The target is a YCII-related domain-containing protein. The site bound by this antibody Fv combines a helical stretch near the target's N terminus with loops and strand residues from further along the chain. Nothing here was measured: all structures and binding effects were predicted by computation.

Target sequence: MKYLILMQVDPTVLENLTDDQQKSIMDGHAAFMAEIKASGEMLSTHALGDPSQTTTVRARGGKPEVLDGPYAETKEFMGGYYLIDVESKDRAVELARKIPDASIDGLALEVRPVMFSDGEPV

Starting Fv: VH: EVQLVQSGAEVKKPGSSVKVSCKASGGTLYNYAVSWVRQAPGQGLEWMGAIVQYLDITNYAQKFQGRVTITADESTSTAYMELSSLRSEDTAVYYCARSNPVTSILKYWGQGTLVTVSS VL: NFMLTQPHSVSESPGKTVTISCTRSSGSIRGGYIQWYQQRPGSAPTTVIYEGSYRPSGVPDRFSGSIDSSSNSASLTISGLKTEDEADYYCQSAGEEPYSKIFGGGTKLTVL

Structure prediction before any mutation:
């Protein structure tokens, strides 16, 4: 079963991290990636730019319209994700608990099922 | 508290190169983005490029592509910016600045390094 | 890349309120991820507002930031002006390439 683990970020939390906390987060992600690569559960992971680098394409009068900026203006934003293939939702949640973000107030992980997929994992 | 300390002022001739250093004290550079920003006399701020050492990423502004090289040394917590083929219009104060790679905020700035290019 | 346009200079009396604008030339300023830096003569810039409206620790609450989507601009507002606020102010956004930055042209604030 495939899930996305979405990393939700409060930018004020990031700006107040100590250097030791920043290193611990980076080391924790490296260790997490190494574990789920070894188990065969990681399909891909990607870090994303901040929302000011977003371009939105939306419908206006039934036609595509291009706007700079995110569709929704929110305090928190999605900073990246893991695409995983696991035995169950319980396993997906267990993996999410191992990600350093799960232990930092103001950061969060959303575990969302993949309902359809097409293409090879890259 | 994190401080970025840059190398001292330099006087250069046209056509030469300069290498400016930026050392972190009270913190590190490896897990962050380090940008280089310059300011010509009486002018505004201009982004030159950045390094994200832990991801092995360097990106340069198109204006400086081919003339600028940004490097870093984790063991000394030092970043470097080298600008080659210097011209008189490269006379400026050169700053390093550290940011979280997830955001666009240049939170910590070095004191600046004046590079003067004259014949 | 787009441009961020600021007035070249603004002035106001001590105790009053000043607003410095930062207008994006193409594309929308939506998202509100604008930084404001203060630079005193001979000194490096320091952050006074980040991500549109947040203040770093140690920045007085008389500094505030806002976004106006209708005018496609960000604003830095300084109330209760003090003579020590006299400086150059720059807005900054992420550029269009990874890790790139776009700065406004800067505004010289004079307190008279």
């Amino acid at each position: 079963m495939k899930y996305l683990i979405l990393m939700q970020v409060d930018p004020t939390v990031l700006e107040n991290l100590t250097d030791d906390q920043q290193k611990s987060i980076m080391d924790g992600h490296a260790a997490f990636m190494a574990e789920i690569k070894a188990s065969g559960e990681m399909l891909s992971t990607h870090a994303l730019g901040d929302p000011s680098q977003t371009t939105t394409v939306r419908a206006r009068g039934g036609k595509p319209e291009v706007l700079d900026g995110p569709y929704a203006e929110t305090k928190e934003f999605m900073g990246g994700y893991y695409l995983i293939d696991v035995e169950s939702k319980d396993r997906a949640v267990e993996l999410a608990r191992k990600i350093p973000d799960a232990s930092i107030d103001g950061l969060a992980l959303e575990v969302r099922p993949v309902m359809f997929s097409d293409g090879e994992p890259v | 508290e994190v401080q970025l300390v840059q190398s001292g002022a330099e006087v250069k001739k046209p056509g030469s190169s300069v290498k400016v250093s930026c050392k972190a004290s009270g913190g590190t550079l490896y897990n962050y983005a380090v940008s280089w920003v310059r300011q010509a006399p009486g002018q505004g701020l201009e982004w030159m490029g950045a390094i994200v050492q832990y991801l092995d990423i360097t990106n340069y502004a198109q204006k400086f592509q081919g003339r600028v090289t940004i490097t870093a040394d984790e063991s000394t917590s030092t970043a470097y910016m080298e600008l080659s083929s210097l011209r008189s219009e490269d006379t400026a104060v050169y700053y390093c600045a550290r940011s979280n790679p997830v955001t666009s905020i240049l939170k910590y700035w070095g004191q600046g390094t004046l590079v003067t290019v004259s014949s | 890349n787009f441009m961020l346009t600021q007035p070249h200079s603004v002035s106001e009396s001590p105790g009053k309120t000043v607003t410095i604008s930062c207008t994006r030339s193409s594309g929308s300023i939506r998202g509100g991820y604008i930084q404001w830096y203060q630079q005193r003569p001979g000194s490096a810039p320091t952050t006074v507002i980040y991500e549109g409206s947040y203040r770093p620790s140690g920045v007085p609450d008389r500094f505030s930031g806002s976004i106006d989507s209708s005018s496609n601009s960000a604003s830095l507002t300084i109330s209760g002006l003090k003579t020590e606020d006299e400086a150059d102010y720059y807005c900054q956004s992420a550029g269009e390439e990874p890790y790139s930055k776009i700065f406004g042209g800067g505004t010289k604030l004079t307190v008279l």

Numbering is sequential along each chain rather than by an antibody scheme. Binder residues are marked VH or VL, and unmarked residues are the target's. Each candidate was built on, and compared with, the best design so far, called the template.

## Candidate 1: VH 31 and 32

VH N31->G / VH Y32->L ranked far worse than the starting Fv. VH N31 had rested against target K23 and M26 and hydrogen-bonded to Q22 through its backbone, while VH Y32 had covered D19 and Q22 and hydrogen-bonded to D19. The mutant could not be placed reliably, so the explanation is an inference: glycine removed a packing side chain, and leucine had no hydroxyl to offer the aspartate.

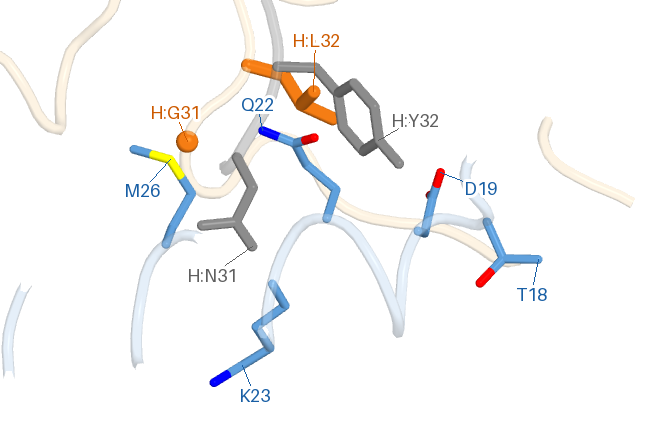
VH N31->G / VH Y32->L beside target D19, Q22, K23 and M26, with old side chains gray, new ones orange and target residues blue. Only one of the repeated predictions is pictured each time, with dashes for its possible hydrogen bonds; the discussion ignores those that don't recur across predictions.

## Candidate 2: VH 101 and VL 33

Predicted affinity fell with VH P101->N / VL Y33->V. The proline had only grazed target Q22, whereas the tyrosine had leaned on P51 and S52. Replacing proline may have loosened CDR-H3, but no trustworthy complex emerged, and neither mutation could be singled out.

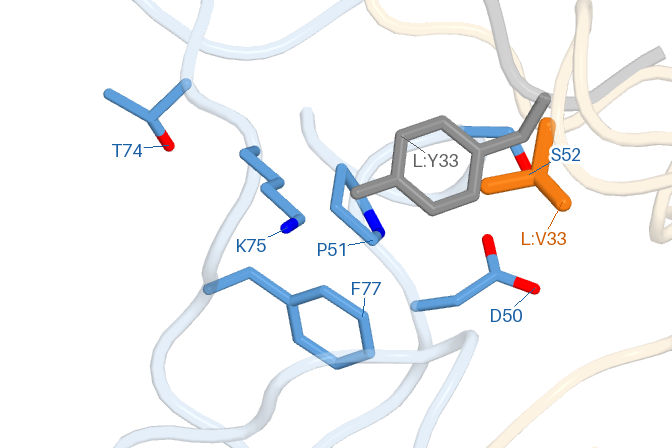
VL Y33->V near target D50, P51, S52 and F77.

## Candidate 3: VH 28 and 32

With VH T28->H / VH Y32->N, computed binding went down sharply. Both original residues had hydrogen-bonded to target D19, VH T28 through its backbone. Asparagine is probably too short to stand in for the tyrosine, although the new arrangement was too uncertain to show this.

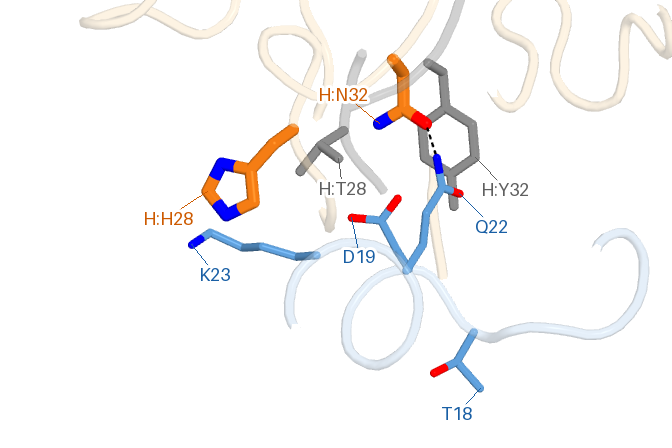
VH T28->H / VH Y32->N with target T18, D19, Q22 and K23.

## Candidate 4: VH 27 and 105

VH G27->V / VH I105->F ranked about level with the template and was not kept. Valine made fuller contact with target D19, and phenylalanine lay against E15 as isoleucine had. Elsewhere, the VL G95 backbone gained a hydrogen bond to Q53, while links from VH S104 to D50 and from VL R24 to D68 disappeared. Gains and losses may have cancelled.

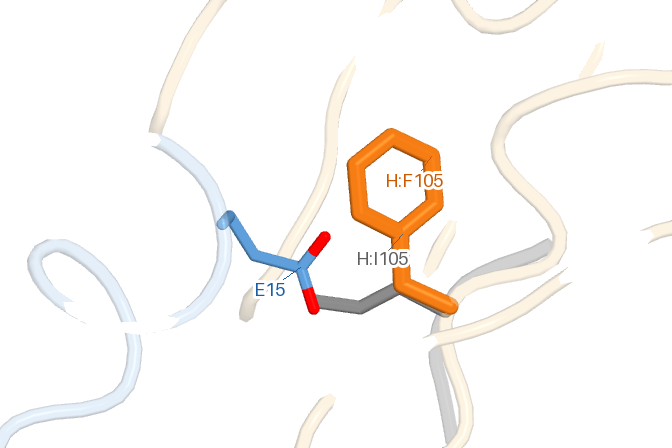
VH I105->F next to target E15.

## Candidate 5: VH 32 and 102

Predicted binding was much weaker for VH Y32->K / VH V102->I. The tyrosine had engaged target D19 and Q22, and the valine had nestled against hydrophobic L14 and F77. Lysine might seem a natural partner for D19, and isoleucine is only a little larger than valine, yet the pair gave no dependable binding geometry from which to read a cause.

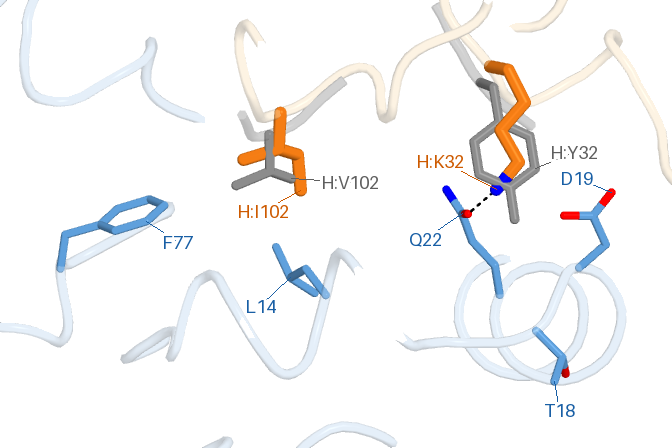
VH Y32->K / VH V102->I among target L14, D19, Q22 and F77.

## Candidate 6: VH 31 and VL 33

VH N31->Y / VL Y33->S ranked better and became the template. VH Y31 preserved the contacts with target Q22, K23 and M26, and its larger side chain reached along the helix to D27. VL S33 gave up the packing against P51 and S52, but VL A94 now met D50 and the VL G95 backbone bonded to Q53.

Broader helix coverage, a closer fit of CDR-L3, or both may have outweighed the lost links from VH S104 to D50 and from VL R24 to D68. A ring at VL 33 was evidently dispensable in this setting.

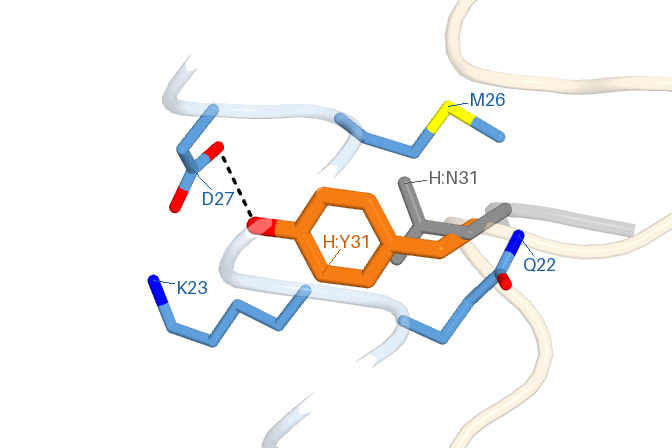
VH N31->Y alongside target Q22, K23, M26 and D27.

## Candidate 7: VL 32 and 56

VL G32->Y / VL P56->R left predicted affinity essentially unchanged, so the template stayed. The tyrosine settled against target S52 and G69 and hydrogen-bonded to the S52 backbone, while VL 56 had no lasting contact before or after. Around D68, the VL R24 salt bridge returned, but contacts from VL G27 and VL S28 were lost, suggesting an even trade.

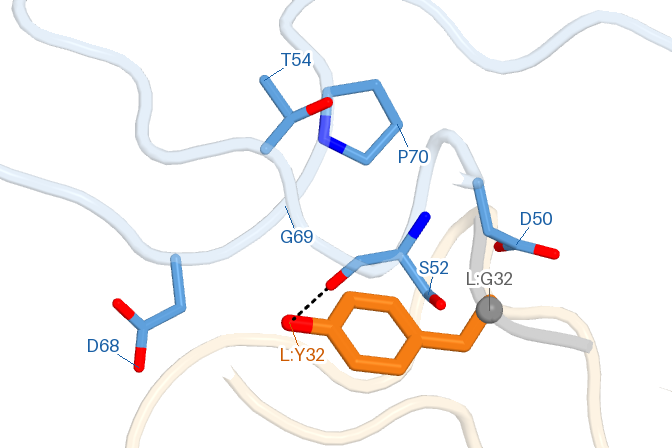
VL G32->Y near target D50, S52, D68 and G69.

## Candidate 8: VH 32 and 98

For VH Y32->V / VH R98->Y, predicted affinity fell steeply. These mutations removed both the tyrosine that hydrogen-bonded to target D19 and the arginine that formed a salt bridge with it. Leaving that carboxylate short of partners is a plausible cause, though the mutant's contacts could not be established.

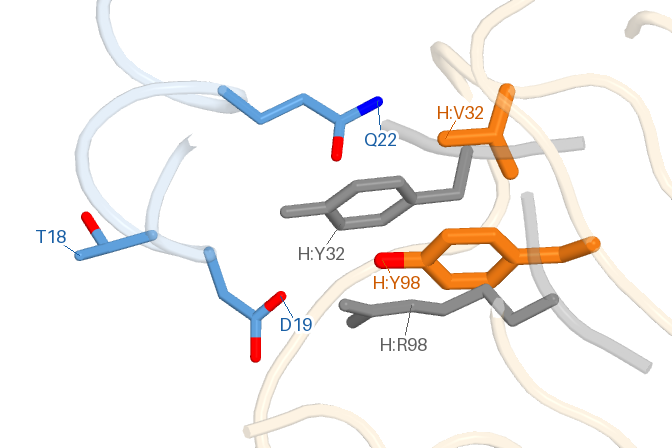
VH Y32->V / VH R98->Y with target T18, D19 and Q22.

## Candidate 9: VH 100 and VL 32

VH N100->D / VL G32->L ranked worse. VH D100 still touched target L14 but lost the hydrogen bond to Q22, perhaps because aspartate lacks asparagine's donor group. It also brought negative charge to an already acidic site. VL L32 added packing against S52, and its separate effect was unresolved.

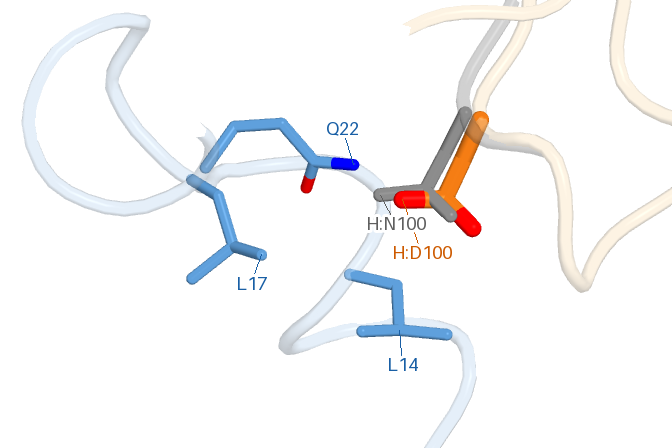
VH N100->D beside target L14, L17 and Q22.

## Candidate 10: VH 107 and VL 31

Computed binding went far down with VH K107->N / VL G31->R. The lysine had lain along target E15, pairing with its charge and hydrogen-bonding to its backbone. The shorter, neutral asparagine managed only hydrogen bonding to E15.

VL G31 had skimmed D50, P51, S52, P70 and E73, whereas arginine found no stable partner, and VL A94 lost touch with D50. The missing salt bridge, added bulk at a close approach, or both could have been responsible.

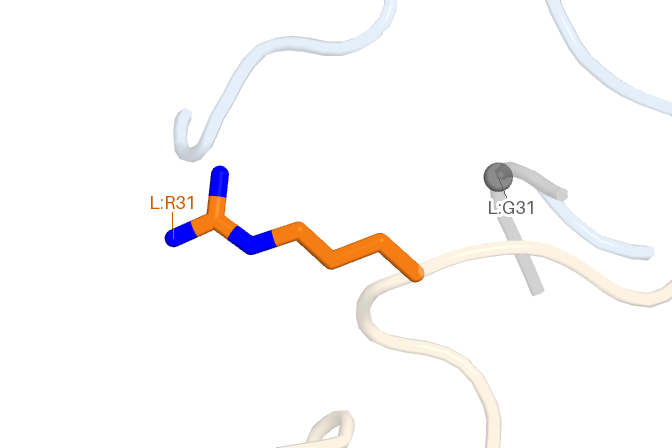
VL G31->R with the old binder superimposed on the new pose and no target residue near enough to draw.

## Candidate 11: VH 32 and 54

VH Y32->R / VH Y54->V ranked about the same and was not adopted. Arginine formed a salt bridge with target D19, hydrogen-bonded to the L17 backbone and stayed against Q22. Valine, meanwhile, lost most of the contact with M26.

Tyrosine was therefore not the only workable residue at VH 32. Since the earlier lysine candidate fared poorly, arginine's reach and hydrogen bonding may matter beyond its charge, although the templates and accompanying mutations differed.

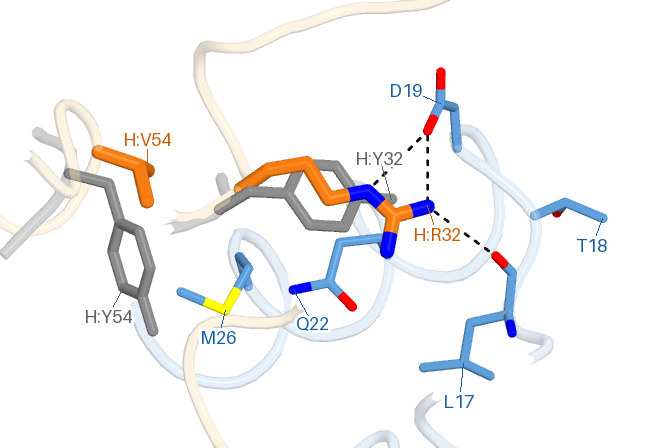
VH Y32->R / VH Y54->V with target L17, D19, Q22 and M26.

## Candidate 12: VH 103 and VL 98

Predicted affinity rose with VH T103->L / VL P98->I, and both mutations were carried forward. Leucine retained the packing against target P11 and L14 and extended it to E15, as might be expected of a longer nonpolar side chain on a largely hydrophobic patch. VL I98 only brushed G49 and Q53. The contacts point toward the leucine, but an effect of removing proline from CDR-L3 could not be excluded.

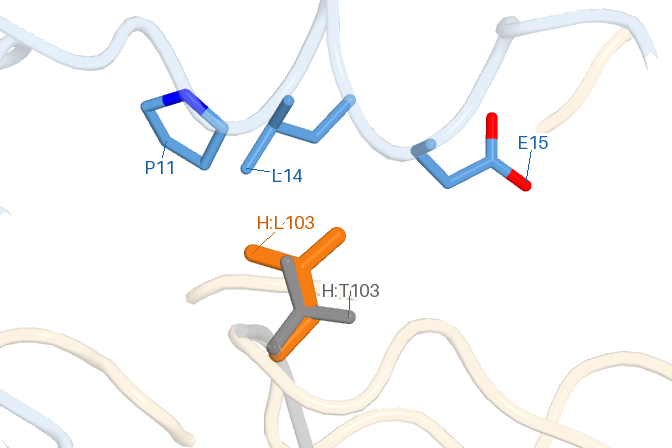
VH T103->L against target P11, L14 and E15.

## Candidate 13: VH 55 and VL 28

VH L55->Y / VL S28->G gave stronger predicted binding and became the template. Tyrosine took over leucine's contact with target M26, and aromatic rings often pair well with methionine. At VL 28, packing against D68 gave way to a backbone hydrogen bond, which glycine's flexibility may have eased. Either change could have contributed.

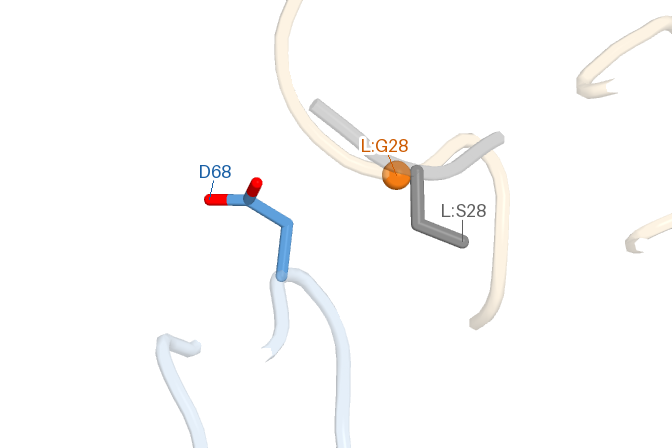
VL S28->G next to target D68.

## Candidate 14: VH 55 and 103

With VH Y55->I / VH L103->W, computed binding went down. Isoleucine made no lasting contact where tyrosine had met target M26. VH L103 had by now come to touch F77 as well as P11, L14 and E15, and tryptophan exchanged E15 for P51. The indole thus still found packing, so the cost may have come from its altered fit or from the loss at M26.

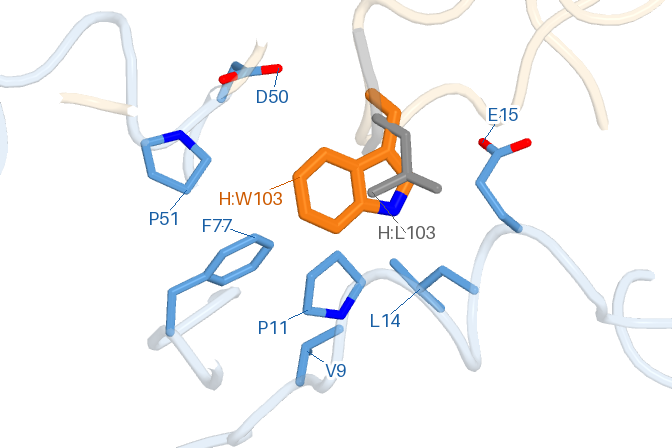
VH L103->W among target P11, L14, E15, P51 and F77.

## Candidate 15: VH 31 and 54

Predicted binding was weaker for VH Y31->F / VH Y54->F. Both rings kept their packing, but without hydroxyls they no longer hydrogen-bonded to target D27, and VH 54 also lost the bond it made to the M26 backbone in this template. Separately, VH I105 lost contact with E15. At least one of the hydroxyls appears to have been useful.

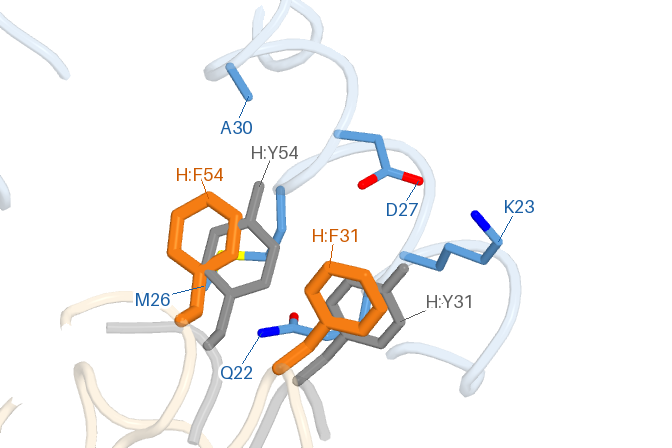
VH Y31->F / VH Y54->F along target Q22, K23, M26, D27 and A30.

## Candidate 16: VL 50 and 51

Computed binding held roughly steady with VL Y50->M / VL E51->H, which was not kept. Methionine retained contact with target E15 but not T12. Histidine stayed against P11 and removed a negative charge near D50. Any relief from repulsion may have been offset as VH V102 lost its packing with L14 and F77, and VH K107 its packing with E15.

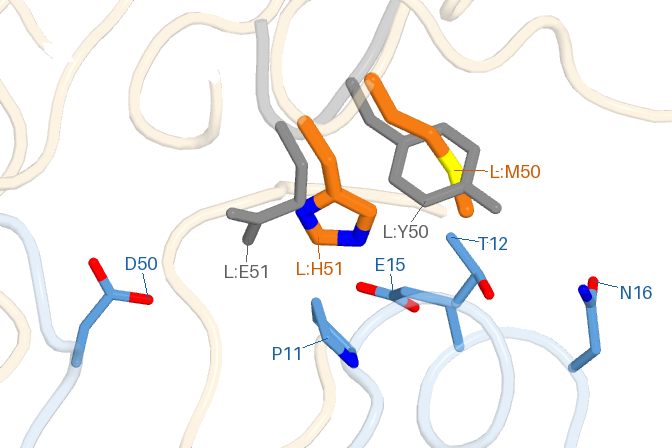
VL Y50->M / VL E51->H near target P11, T12, E15 and D50.

## The top-ranked design

Candidate 13 was best overall and ranked far better than the start, with moderate confidence in its predicted interface. It carried VH N31->Y / VH L55->Y / VH T103->L and VL S28->G / VL Y33->S / VL P98->I.

Final Fv: VH: EVQLVQSGAEVKKPGSSVKVSCKASGGTLYYYAVSWVRQAPGQGLEWMGAIVQYYDITNYAQKFQGRVTITADESTSTAYMELSSLRSEDTAVYYCARSNPVLSILKYWGQGTLVTVSS VL: NFMLTQPHSVSESPGKTVTISCTRSSGGIRGGSIQWYQQRPGSAPTTVIYEGSYRPSGVPDRFSGSIDSSSNSASLTISGLKTEDEADYYCQSAGEEIYSKIFGGGTKLTVL

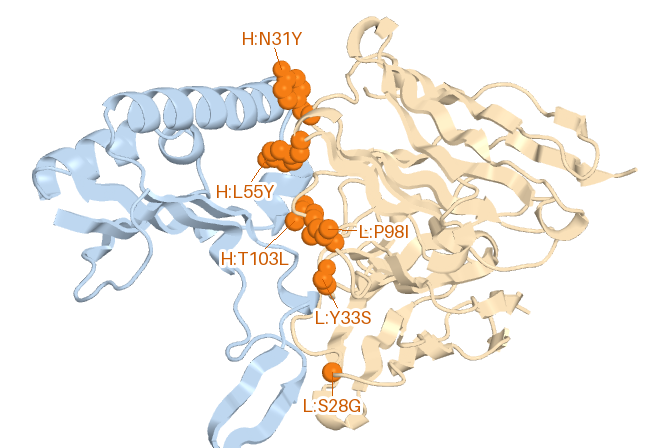
The final complex, with the target pale blue, the binder pale orange and side chains that differ from the start as orange spheres.

## What this target wants

The predictions favored hydrogen-bond donors and positive charges facing the acidic helical region: VH Y32 and VH R98 at target D19, VH K107 at E15, and the neutral amide of VH N100 at Q22. Around M26 and D27 they favored tyrosines at VH 31, 54 and 55, with the hydroxyls of VH 31 and VH 54 bonding to D27. Medium-sized aliphatic residues, VH V102 and VH L103, suited the patch formed by P11, L14 and F77. On the light chain, small residues sufficed near the target's loops and D68, namely VL G28, VL G31 and VL S33, and extra bulk at VL 32 brought no net gain.

Because mutations came in pairs, the cautions are inferences. The predictions argued against stripping D19 or E15 of partners, placing an acid at VH 100, removing the hydroxyls at VH 31 and VH 54 together, or combining isoleucine at VH 55 with tryptophan at VH 103. The most repeated warning concerned VH Y32: every candidate that replaced it ranked far worse, except the one in which arginine kept hold of both D19 and Q22.